Substitutions in a minibinder against a RES domain-containing protein

The target is a RES domain-containing protein from Cytophagia.

Target sequence: MKVFRLTKSKFASDLSGEGSKLYGGRWNHKGIPCLYLGSSRAMCVLEFSVHVKKEEIPDDLVFVEVILPKCEIFKLTKENLPEDWFSQKISMEIGSNILKENKYLVFQVPSAIIPDEFNYVLNPLHSDFSKVKIKSTVAYHLDERIKQ

Starting binder sequence: SEKRKKLKKLFKELAKAEDELDKQVKNNPKYKYAFHGYYGLEYPNFSVEDRKKALIEYKNSKDSKIDEKLYEKMIKLYDEIIKIYKELQ

Predicted starting complex, target first:
Amino acid sequence: MKVFRLTKSKFASDLSGEGSKLYGGRWNHKGIPCLYLGSSRAMCVLEFSVHVKKEEIPDDLVFVEVILPKCEIFKLTKENLPEDWFSQKISMEIGSNILKENKYLVFQVPSAIIPDEFNYVLNPLHSDFSKVKIKSTVAYHLDERIKQ
Amino acid sequence: SEKRKKLKKLFKELAKAEDELDKQVKNNPKYKYAFHGYYGLEYPNFSVEDRKKALIEYKNSKDSKIDEKLYEKMIKLYDEIIKIYKELQ
């Protein structure tokens, strides 16, 4: 299965999840490593664009295409999440519990931006992590029309 | 706006300084990500104030190898950016 990452070129080969471990994220508390992946390159651009200010856009972005092994994917949906999952405290707790249980290499989460579309959270501590491969790393320049 | 053009220039200068700092940090896992903005799903956006705080903590740590001139340049860049953001509020 193909999933995608948009990051700076210097971080492109680092699948360790150390950044999210140090700072936390929407689906993980500080201290828990994980890697966030988009279902498409367009989803990665959308997620990047809502958080970055126009003046702060780096010129060294790359898309990383990641290949996941055939595996069971635990799916979080609007139907099996509490109504208040948009709260980062709630989503952090849910995602952290899944990561600590370490049953799944990857779980699917709704985008907080477009909840009918999905992102993926990869657990680098899972026994199948060694089967995750980088297929490609390609330079990307954000189209200026996206951040007017 | 002229202020936003100045911000873009300051962030380009900051990016060059961050690249130089990376050479001095030499991939220390504790600080590998500390000074870079993180975008999208992986990390919350760090304010420039948060990045400045991280740099000061690094400078004062036992692990610091940052050149004094580089440190002073980065603090000045952070302070100029913060000032402009306050003016735009």
């Amino acid at each position: 299965m193909k999933v995608f990452r948009l990051t700076k070129s210097k971080f492109a080969s680092d699948l360790s999840g150390e950044g999210s471990k140090l700072y936390g994220g929407r689906w993980n508390h500080k201290g828990i490593p994980c890697l966030y992946l988009g279902s498409s390159r367009a989803m990665c651009v959308l997620e990047f664009s809502v958080h970055v200010k126009k003046e702060e856009i780096p010129d060294d972005l790359v898309f990383v295409e990641v290949i996941l092994p055939k595996c069971e994917i635990f799916k979080l949906t609007k139907e099996n999440l509490p109504e208040d999952w948009f709260s980062q405290k709630i989503s952090m707790e849910i995602g952290s519990n899944i990561l600590k249980e370490n049953k799944y290499l990857v779980f699917q989460v709704p985008s907080a931006i477009i909840p009918d579309e999905f992102n993926y959270v990869l657990n680098p501590l899972h026994s199948d992590f060694s089967k995750v491969k980088i297929k490609s790393t390609v330079a990307y320049h954000l189209d200026e029309r996206i951040k007017q | 706006s002229e202020k936003r053009k100045k911000l873009k220039k300051l962030f380009k200068e900051l990016a060059k300084a961050e690249d130089e700092l990376d050479k001095q940090v030499k991939n220390n896992p504790k600080y590998k990500y500390a000074f870079h903005g993180y975008y999208g799903l992986e990390y919350p956006n760090f304010s420039v104030e948060d990045r400045k705080k991280a740099l000061i903590e690094y400078k004062n740590s036992k692990d610091s190898k940052i050149d004094e001139k580089l440190y002073e340049k980065m603090i000045k860049l952070y302070d100029e950016i913060i000032k402009i953001y306050k003016e735009l509020q």

All structures and outcomes described here come from computational predictions of the binding interface, not from measurements.

Trial 1. With Arg4Gly/Gly37Lys/Arg51Lys, predicted binding holds steady versus the starting design, which serves as the baseline. In the binder's first helix, Gly4 gives up a salt bridge to target Glu55, while Lys37, in the long loop that follows, forms one to target Glu56. Lys51 in the second helix has no lasting contact. The lost and gained bridges may offset each other, and the substitutions are not kept.

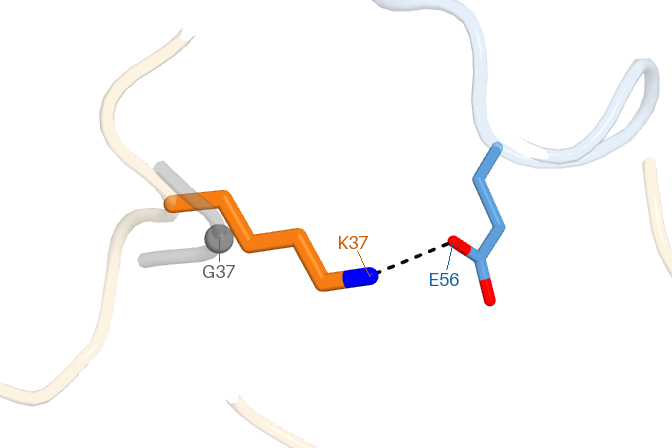
Gly37Lys and target Glu56, with the old residue in gray, the new side chain in orange and the target in blue. In every panel, a dashed line is a polar contact in that particular model; only those that persist from model to model count as bonds in the text.

Trial 2. Variant Glu42Asp has a computed affinity similar to that of the baseline. In the binder loop, Glu42 lies against target Arg5 and forms a salt bridge with it. The shorter aspartate instead meets target Tyr36 and sits near the like charge of target Glu47. The bridge thus appears dispensable, but Glu42 stays.

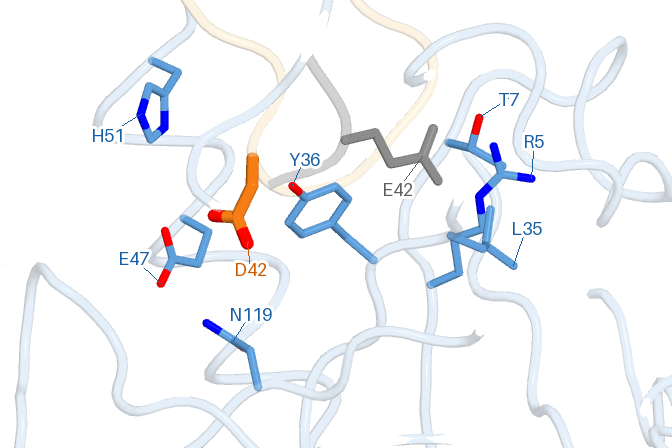
Glu42Asp among target Arg5, Tyr36, Glu47 and Asn119.

Trial 3. The Phe46Tyr variant's predicted affinity for the target is maintained. Either ring at this loop position rests on target Tyr23, and the added hydroxyl gains no hydrogen bond to the target. Binder Tyr43 loses contact with target Gly19 at no evident cost. The baseline is unchanged.

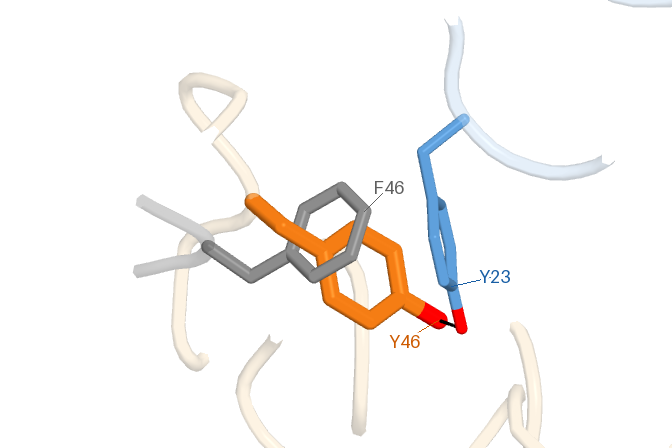
Phe46Tyr beside target Tyr23.

Trial 4. The modelled interaction made by Glu18Asp/Tyr38Leu/Leu41Met keeps the strength of the baseline. Binder Glu18 in the first helix and Tyr38 in the loop only graze the target, so their replacements have little to lose. Met41, hydrophobic like the leucine it replaces, occupies the same site against target Tyr36, Glu47 and Asn119. None is carried forward.

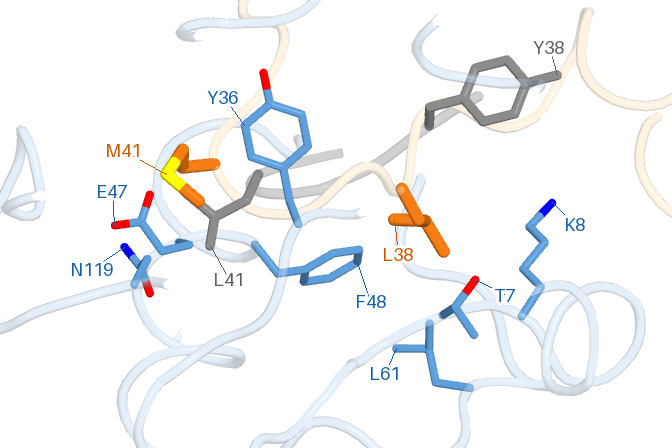
Leu41Met and Tyr38Leu with target Lys8, Tyr36, Glu47, Phe48 and Asn119.

Trial 5. Versus the baseline, Tyr85Phe is predicted to bind worse. The ring, in the binder's third helix, still lies against target Lys53, but without its hydroxyl it cannot hydrogen bond to target Glu56. Binder His36 also loses its hydrogen bond to target Lys8. These polar losses plausibly account for the decline, and Tyr85 is retained.

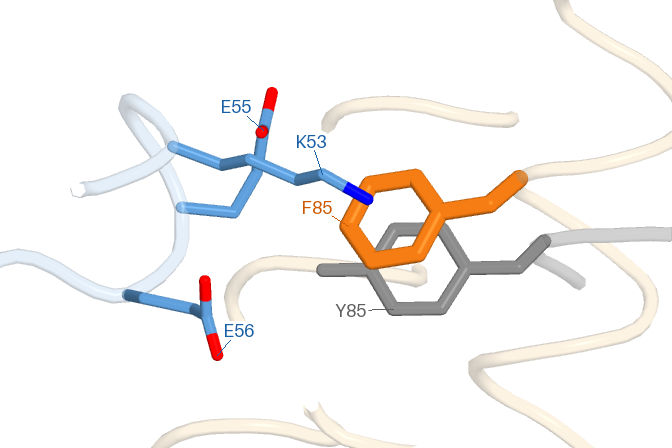
Tyr85Phe with target Lys53, Glu55 and Glu56.

Trial 6. His36Lys is expected to destabilize the complex. In the binder loop, His36 hydrogen bonds to target Lys8 and fits against target Lys10 and Phe11, whereas lysine keeps only the Phe11 contact. A flexible, positive side chain is probably a poor substitute for a ring next to these target lysines. The baseline stands.

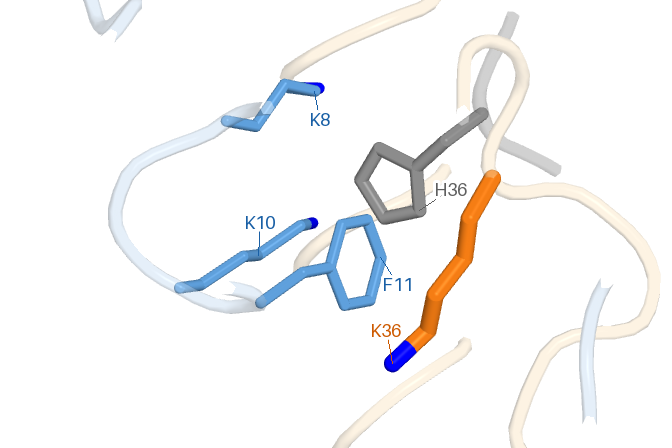
His36Lys with target Lys8, Lys10 and Phe11.

Trial 7. With His36Trp, predicted binding stays level with the baseline. Tryptophan also forfeits the hydrogen bond to target Lys8, but unlike lysine it covers both target Lys10 and Phe11. This suggests that ring packing matters more here than the hydrogen bond. His36 remains in place.

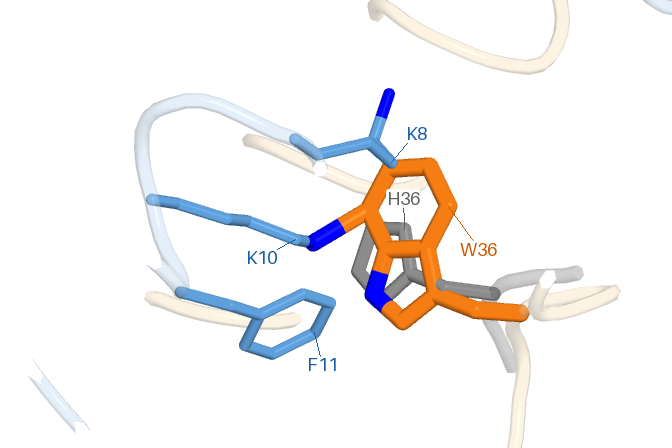
His36Trp with target Lys8, Lys10 and Phe11.

Trial 8. Variant Pro44Ile has a higher computed affinity than the baseline. Proline at this loop position only brushes target Gly24, while isoleucine packs against target Tyr23. The added hydrophobic contact, and perhaps release of the backbone from the proline ring, may explain the gain. It comes despite the loss of salt bridges from binder Asp22 and Lys32 to target Lys10 and Asp14, respectively, and of the hydrogen bond from binder His36 to target Lys8. This variant becomes the baseline.

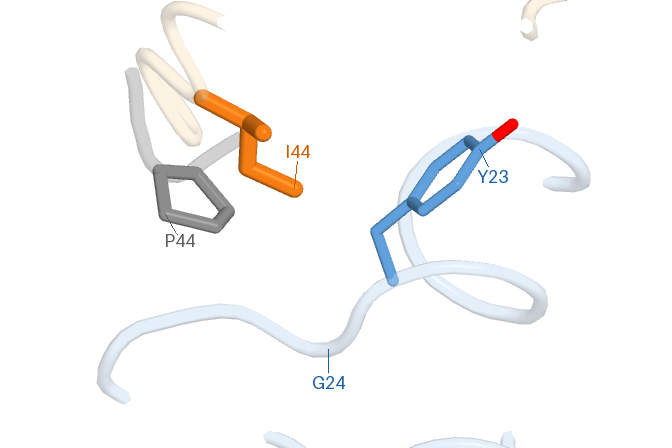
Pro44Ile beside target Tyr23 and Gly24.

Trial 9. The modelled interaction made by Leu7Asn/Pro29Phe/His36Trp loses strength against the baseline. The binder's first helix gives up both the packing of Leu7 and the salt bridge of Arg4 with target Glu55. In the loop, Phe29 hardly reaches target Leu22, much like proline, and Trp36 lies on target Lys8 and Phe11 instead of Lys10 and Phe11. Since His36Trp alone is tolerated in trial 7, Leu7Asn is a plausible cause, though it is not isolated. The set is dropped.

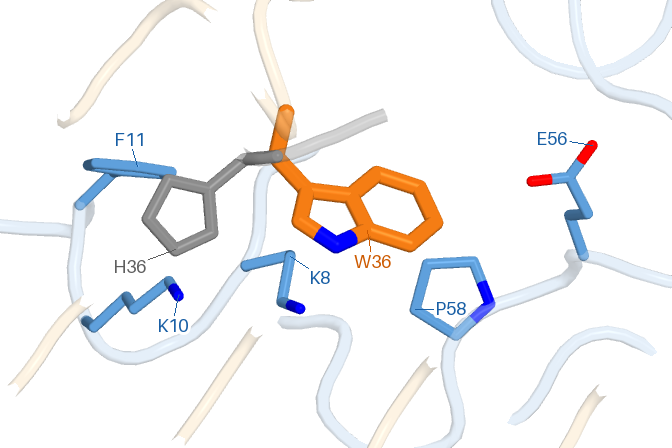
His36Trp with target Lys8, Lys10, Phe11, Glu56 and Pro58.

Trial 10. Versus the baseline, Tyr38Glu is predicted to bind worse. In this baseline, binder Tyr38 sits against target Phe48 and Val52. Glutamate leaves that hydrophobic patch for a salt bridge with target Arg5, which apparently does not repay the lost aromatic packing. Tyr38 is retained.

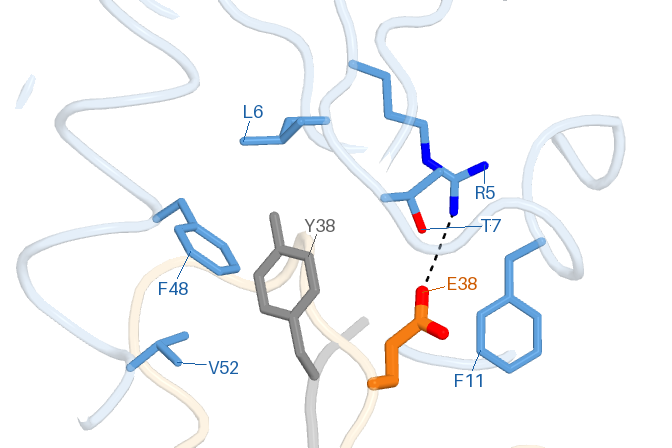
Tyr38Glu with target Arg5, Phe48 and Val52.

Trial 11. Lys3Leu/Tyr43Val/Phe46Pro is expected to stabilize the complex. Binder Tyr43 lies against target His51, whereas the smaller Val43 settles on target Ser20 and Tyr36. Pro46 preserves the contact with target Tyr23, and position 3 in the first helix has no lasting contact before or after. Binder Glu42 gains a backbone-to-backbone hydrogen bond with target Arg26, binder Tyr39 reaches target Tyr23, and binder Asp22 regains its bridge to target Lys10. The loop appears better seated, although no single substitution can be credited. All three enter the baseline.

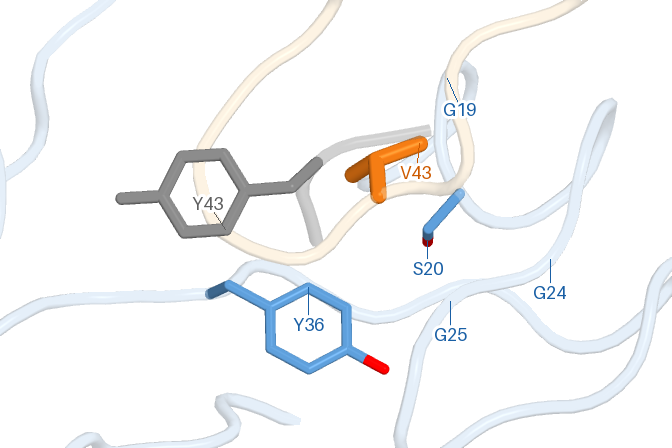
Tyr43Val, with the old binder laid onto the new pose, near target Ser20, Gly24, Gly25 and Tyr36.

Trial 12. With Val43Phe/Ile44Pro/Pro46Phe, predicted binding deteriorates versus the baseline. Phe43 leaves target Ser20 and Tyr36 for target His51, while Phe46 still meets target Tyr23. Pro44, which has no amide hydrogen, loses isoleucine's backbone hydrogen bond with target Gly24 and its packing on target Gly24 and Gly25. Binder Glu42 also loses hydrogen bonds to target Asn119 and the backbone of target Arg26. Disrupted backbone pairing is a likely explanation, and the set is dropped.

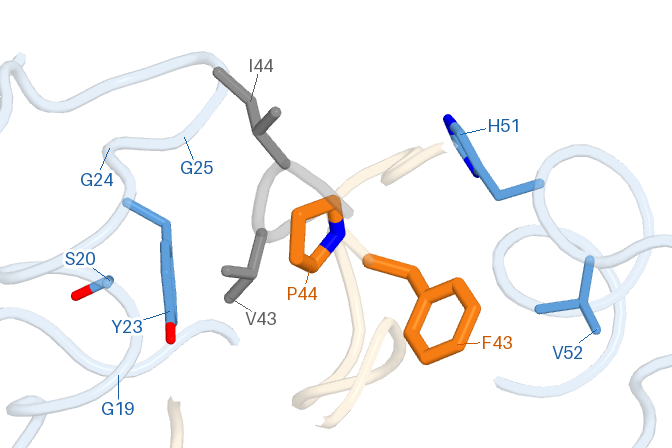
Val43Phe and Ile44Pro with target Ser20, Tyr23, Gly24, Gly25 and His51.

Trial 13. Variant Leu7Tyr/Ile44Leu has a lower computed affinity than the baseline. Leu44 reproduces isoleucine's contacts with target Gly24 and Gly25. Tyr7 stays on target Glu55 and adds packing and a hydrogen bond to target Glu56, but binder Phe11 loses contact with target Glu55 and binder Tyr85 loses its bond to target Glu56. The larger ring may displace its neighbors, though a cost from Leu44 cannot be excluded. Neither is kept.

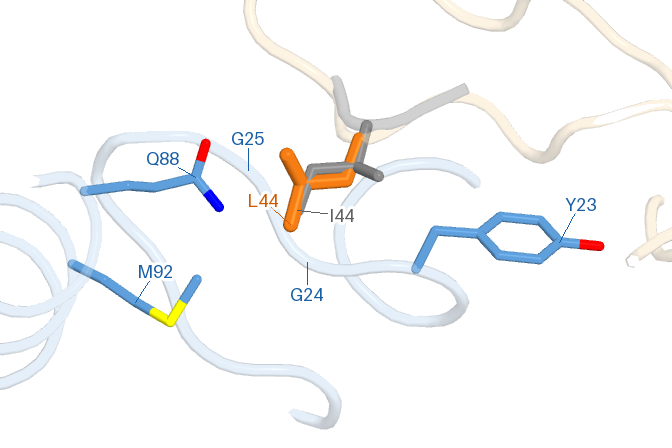
Ile44Leu with target Gly24, Gly25, Gln88 and Met92.

Trial 14. The Tyr33Leu/Tyr39Arg/Glu42Ala variant's predicted affinity decreases. Leu33 holds target Phe11 but loses target Asp14 and Glu18. Arg39 touches only target Gly19, where tyrosine also covers the rings of target Phe11 and Tyr23. Ala42 keeps the backbone bond with target Arg26 but loses the salt bridge to it and the hydrogen bond to target Asn119. Each loop substitution thins the interface, so the cost may be shared. The baseline stands.

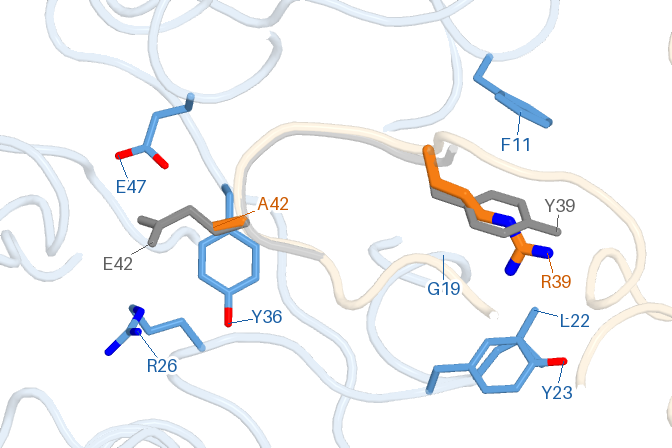
Glu42Ala and Tyr39Arg with target Phe11, Gly19, Tyr23, Arg26 and Tyr36.

Trial 15. The modelled interaction made by Glu42Leu/Tyr85Trp keeps the strength of the baseline. Leu42 retains the backbone bond with target Arg26 and fits against target Arg26, Tyr36 and Asn119, shedding both the salt bridge and the close approach to the negative charge of target Glu47. Trp85 lies on target Lys53 and Glu55 without tyrosine's hydrogen bond to target Glu56. Gains and losses may cancel, and the pair is not adopted.

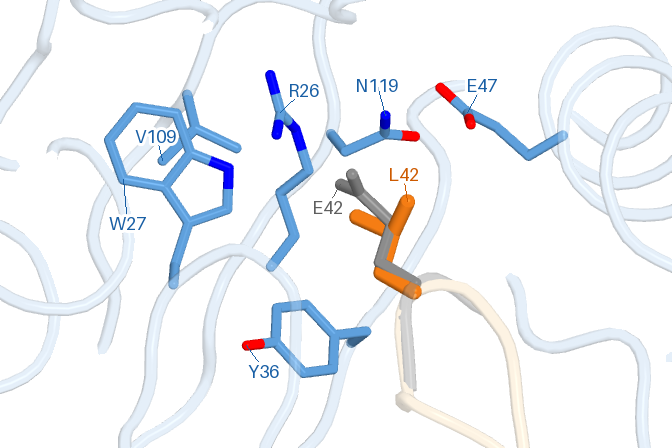
Glu42Leu with target Arg26, Tyr36, Glu47 and Asn119.

Trial 16. Versus the baseline, Arg4Tyr/Glu42Leu is predicted to bind better. Tyr4 exchanges a salt bridge with target Glu55 for packing along target Lys54 and Glu55. Leu42 again keeps its backbone bond while removing an acid from beside target Glu47. Binder Tyr38, Leu41 and Ile44 gain contacts with target Lys8, Phe48 and Gln88, respectively, and binder Tyr85 moves its hydrogen bond from target Glu56 to Glu55. The difference from trial 15 could reflect either adding Tyr4 or keeping Tyr85. Both substitutions enter the baseline.

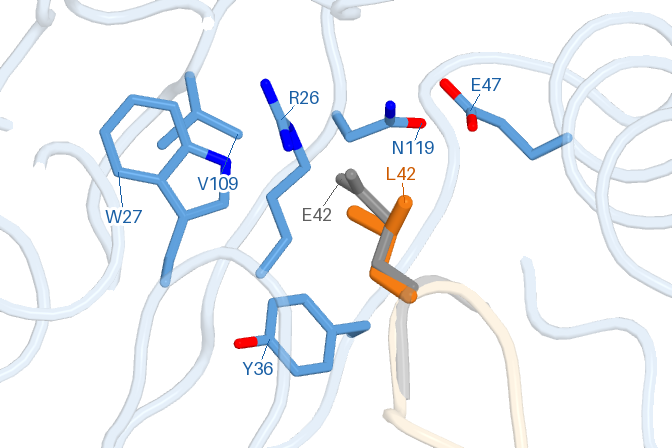
Glu42Leu among target Arg26, Trp27, Tyr36, Glu47 and Asn119.

Trial 17. Glu18Tyr/Ala34Gly/Tyr85Leu is expected to destabilize the complex severely. Tyr18 loses a salt bridge with target Lys8, Gly34 in the loop loses a backbone hydrogen bond to target Tyr23, and Leu85 trades the hydrogen bond with target Glu55 for contact with target Lys53. The binder also shifts on the target, perhaps because polar anchors at separate sites disappear together. The set is dropped.

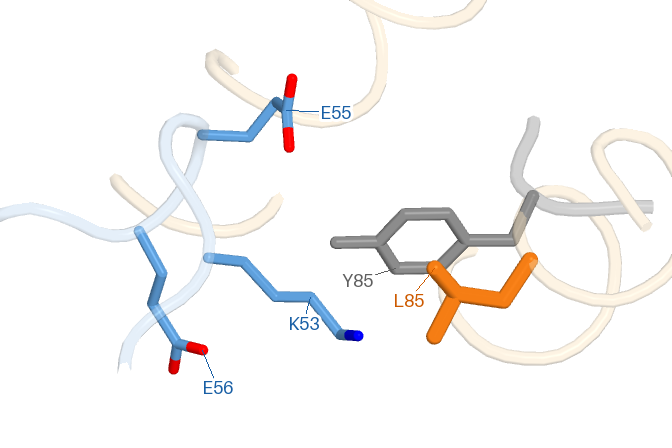
Tyr85Leu with target Lys53, Glu55 and Glu56.

Trial 18. With His36Asn/Asp67Ala, predicted binding deteriorates sharply versus the baseline. Asn36 still touches target Phe11 and forms a hydrogen bond to target Lys10, but lacks histidine's packing on that lysine and its bond to target Lys8. This fits a preference for a ring, although the contacts do not explain so large a drop. Binder position 67, in another loop, has no lasting target contact but could affect the fold. Neither substitution is kept.

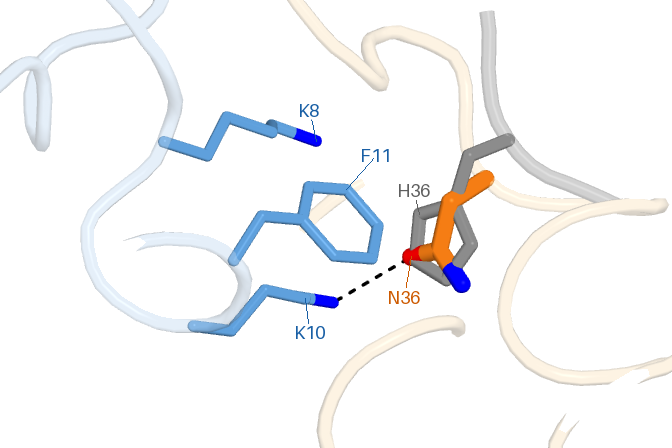
His36Asn with target Lys8, Lys10 and Phe11.

Trial 19. Variant Tyr4Trp/Tyr39Arg/Tyr85Trp has a much lower computed affinity than the baseline. Trp4 keeps target Glu55 but loses target Lys54, and Trp85 rests on target Lys53 without the hydrogen bond to target Glu55. Arg39 holds only target Tyr23, and neighboring binder Tyr38 comes away from target Thr7 and Lys8. As in trial 14, arginine fails to span target Phe11 and Tyr23, which may contribute, but its effect is not isolated. The baseline stands.

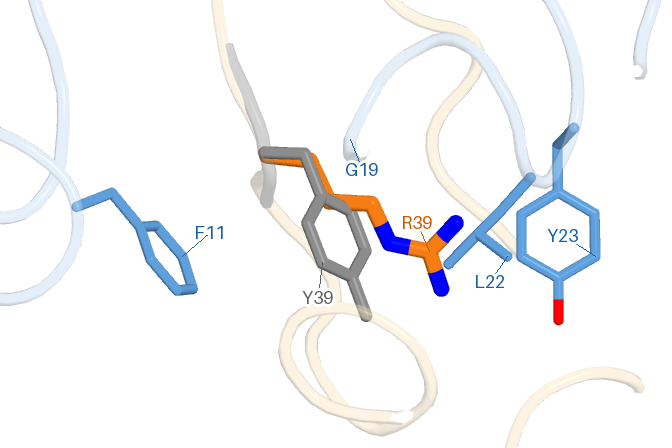
Tyr39Arg with target Phe11, Gly19, Leu22 and Tyr23.

The best design overall is that of trial 16. It carries Lys3Leu/Arg4Tyr/Glu42Leu/Tyr43Val/Pro44Ile/Phe46Pro, has a confidently modelled interface, and is predicted to bind far better than the starting design.

Final binder sequence: SELYKKLKKLFKELAKAEDELDKQVKNNPKYKYAFHGYYGLLVINPSVEDRKKALIEYKNSKDSKIDEKLYEKMIKLYDEIIKIYKELQ

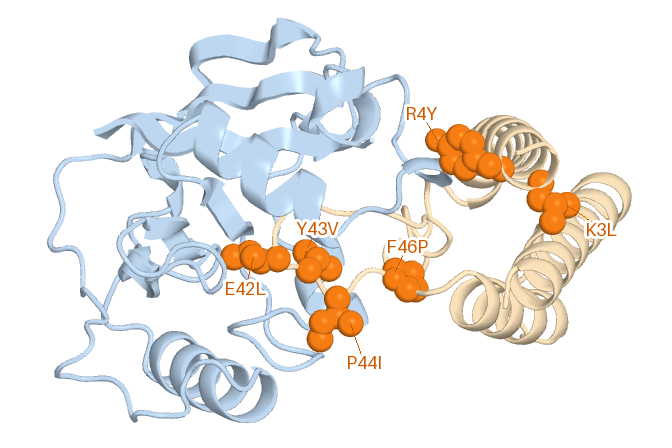
The whole final complex, with the target in pale blue, the binder in pale orange and side chains that differ from the start as orange spheres.

The predictions favor a binder whose loop pairs its backbone with the target's, through position 42 to target Arg26 and position 44 to target Gly24. Aliphatic side chains suit this stretch. Binder Leu41 meets target Cys44, Glu47 and Phe48; binder Leu42 meets target Tyr36 and Asn119; binder Val43 meets target Ser20 and Tyr36; and binder Ile44 reaches target Gln88 and Met92. Earlier in the loop, rings are favored: histidine at 36 against target Lys10 and Phe11, tyrosine at 38 against target Phe48 and Val52, and tyrosines at 33 and 39 around target Phe11.

The binder's helices engage the charged surfaces. Acids at 18, 19 and 22 pair with target Lys8 and Lys10, while binder Tyr4, Leu7, Phe11 and a hydrogen-bonding Tyr85 gather around target Glu55. Single substitutions argue against lysine at 36, glutamate at 38, proline at 44 and phenylalanine at 85. Combined substitutions argue less firmly against asparagine or tyrosine at 7, asparagine at 36, arginine at 39 and a bulky ring at 43. Overall, the predictions favor close packing and intact backbone hydrogen bonds in the loop over additional salt bridges.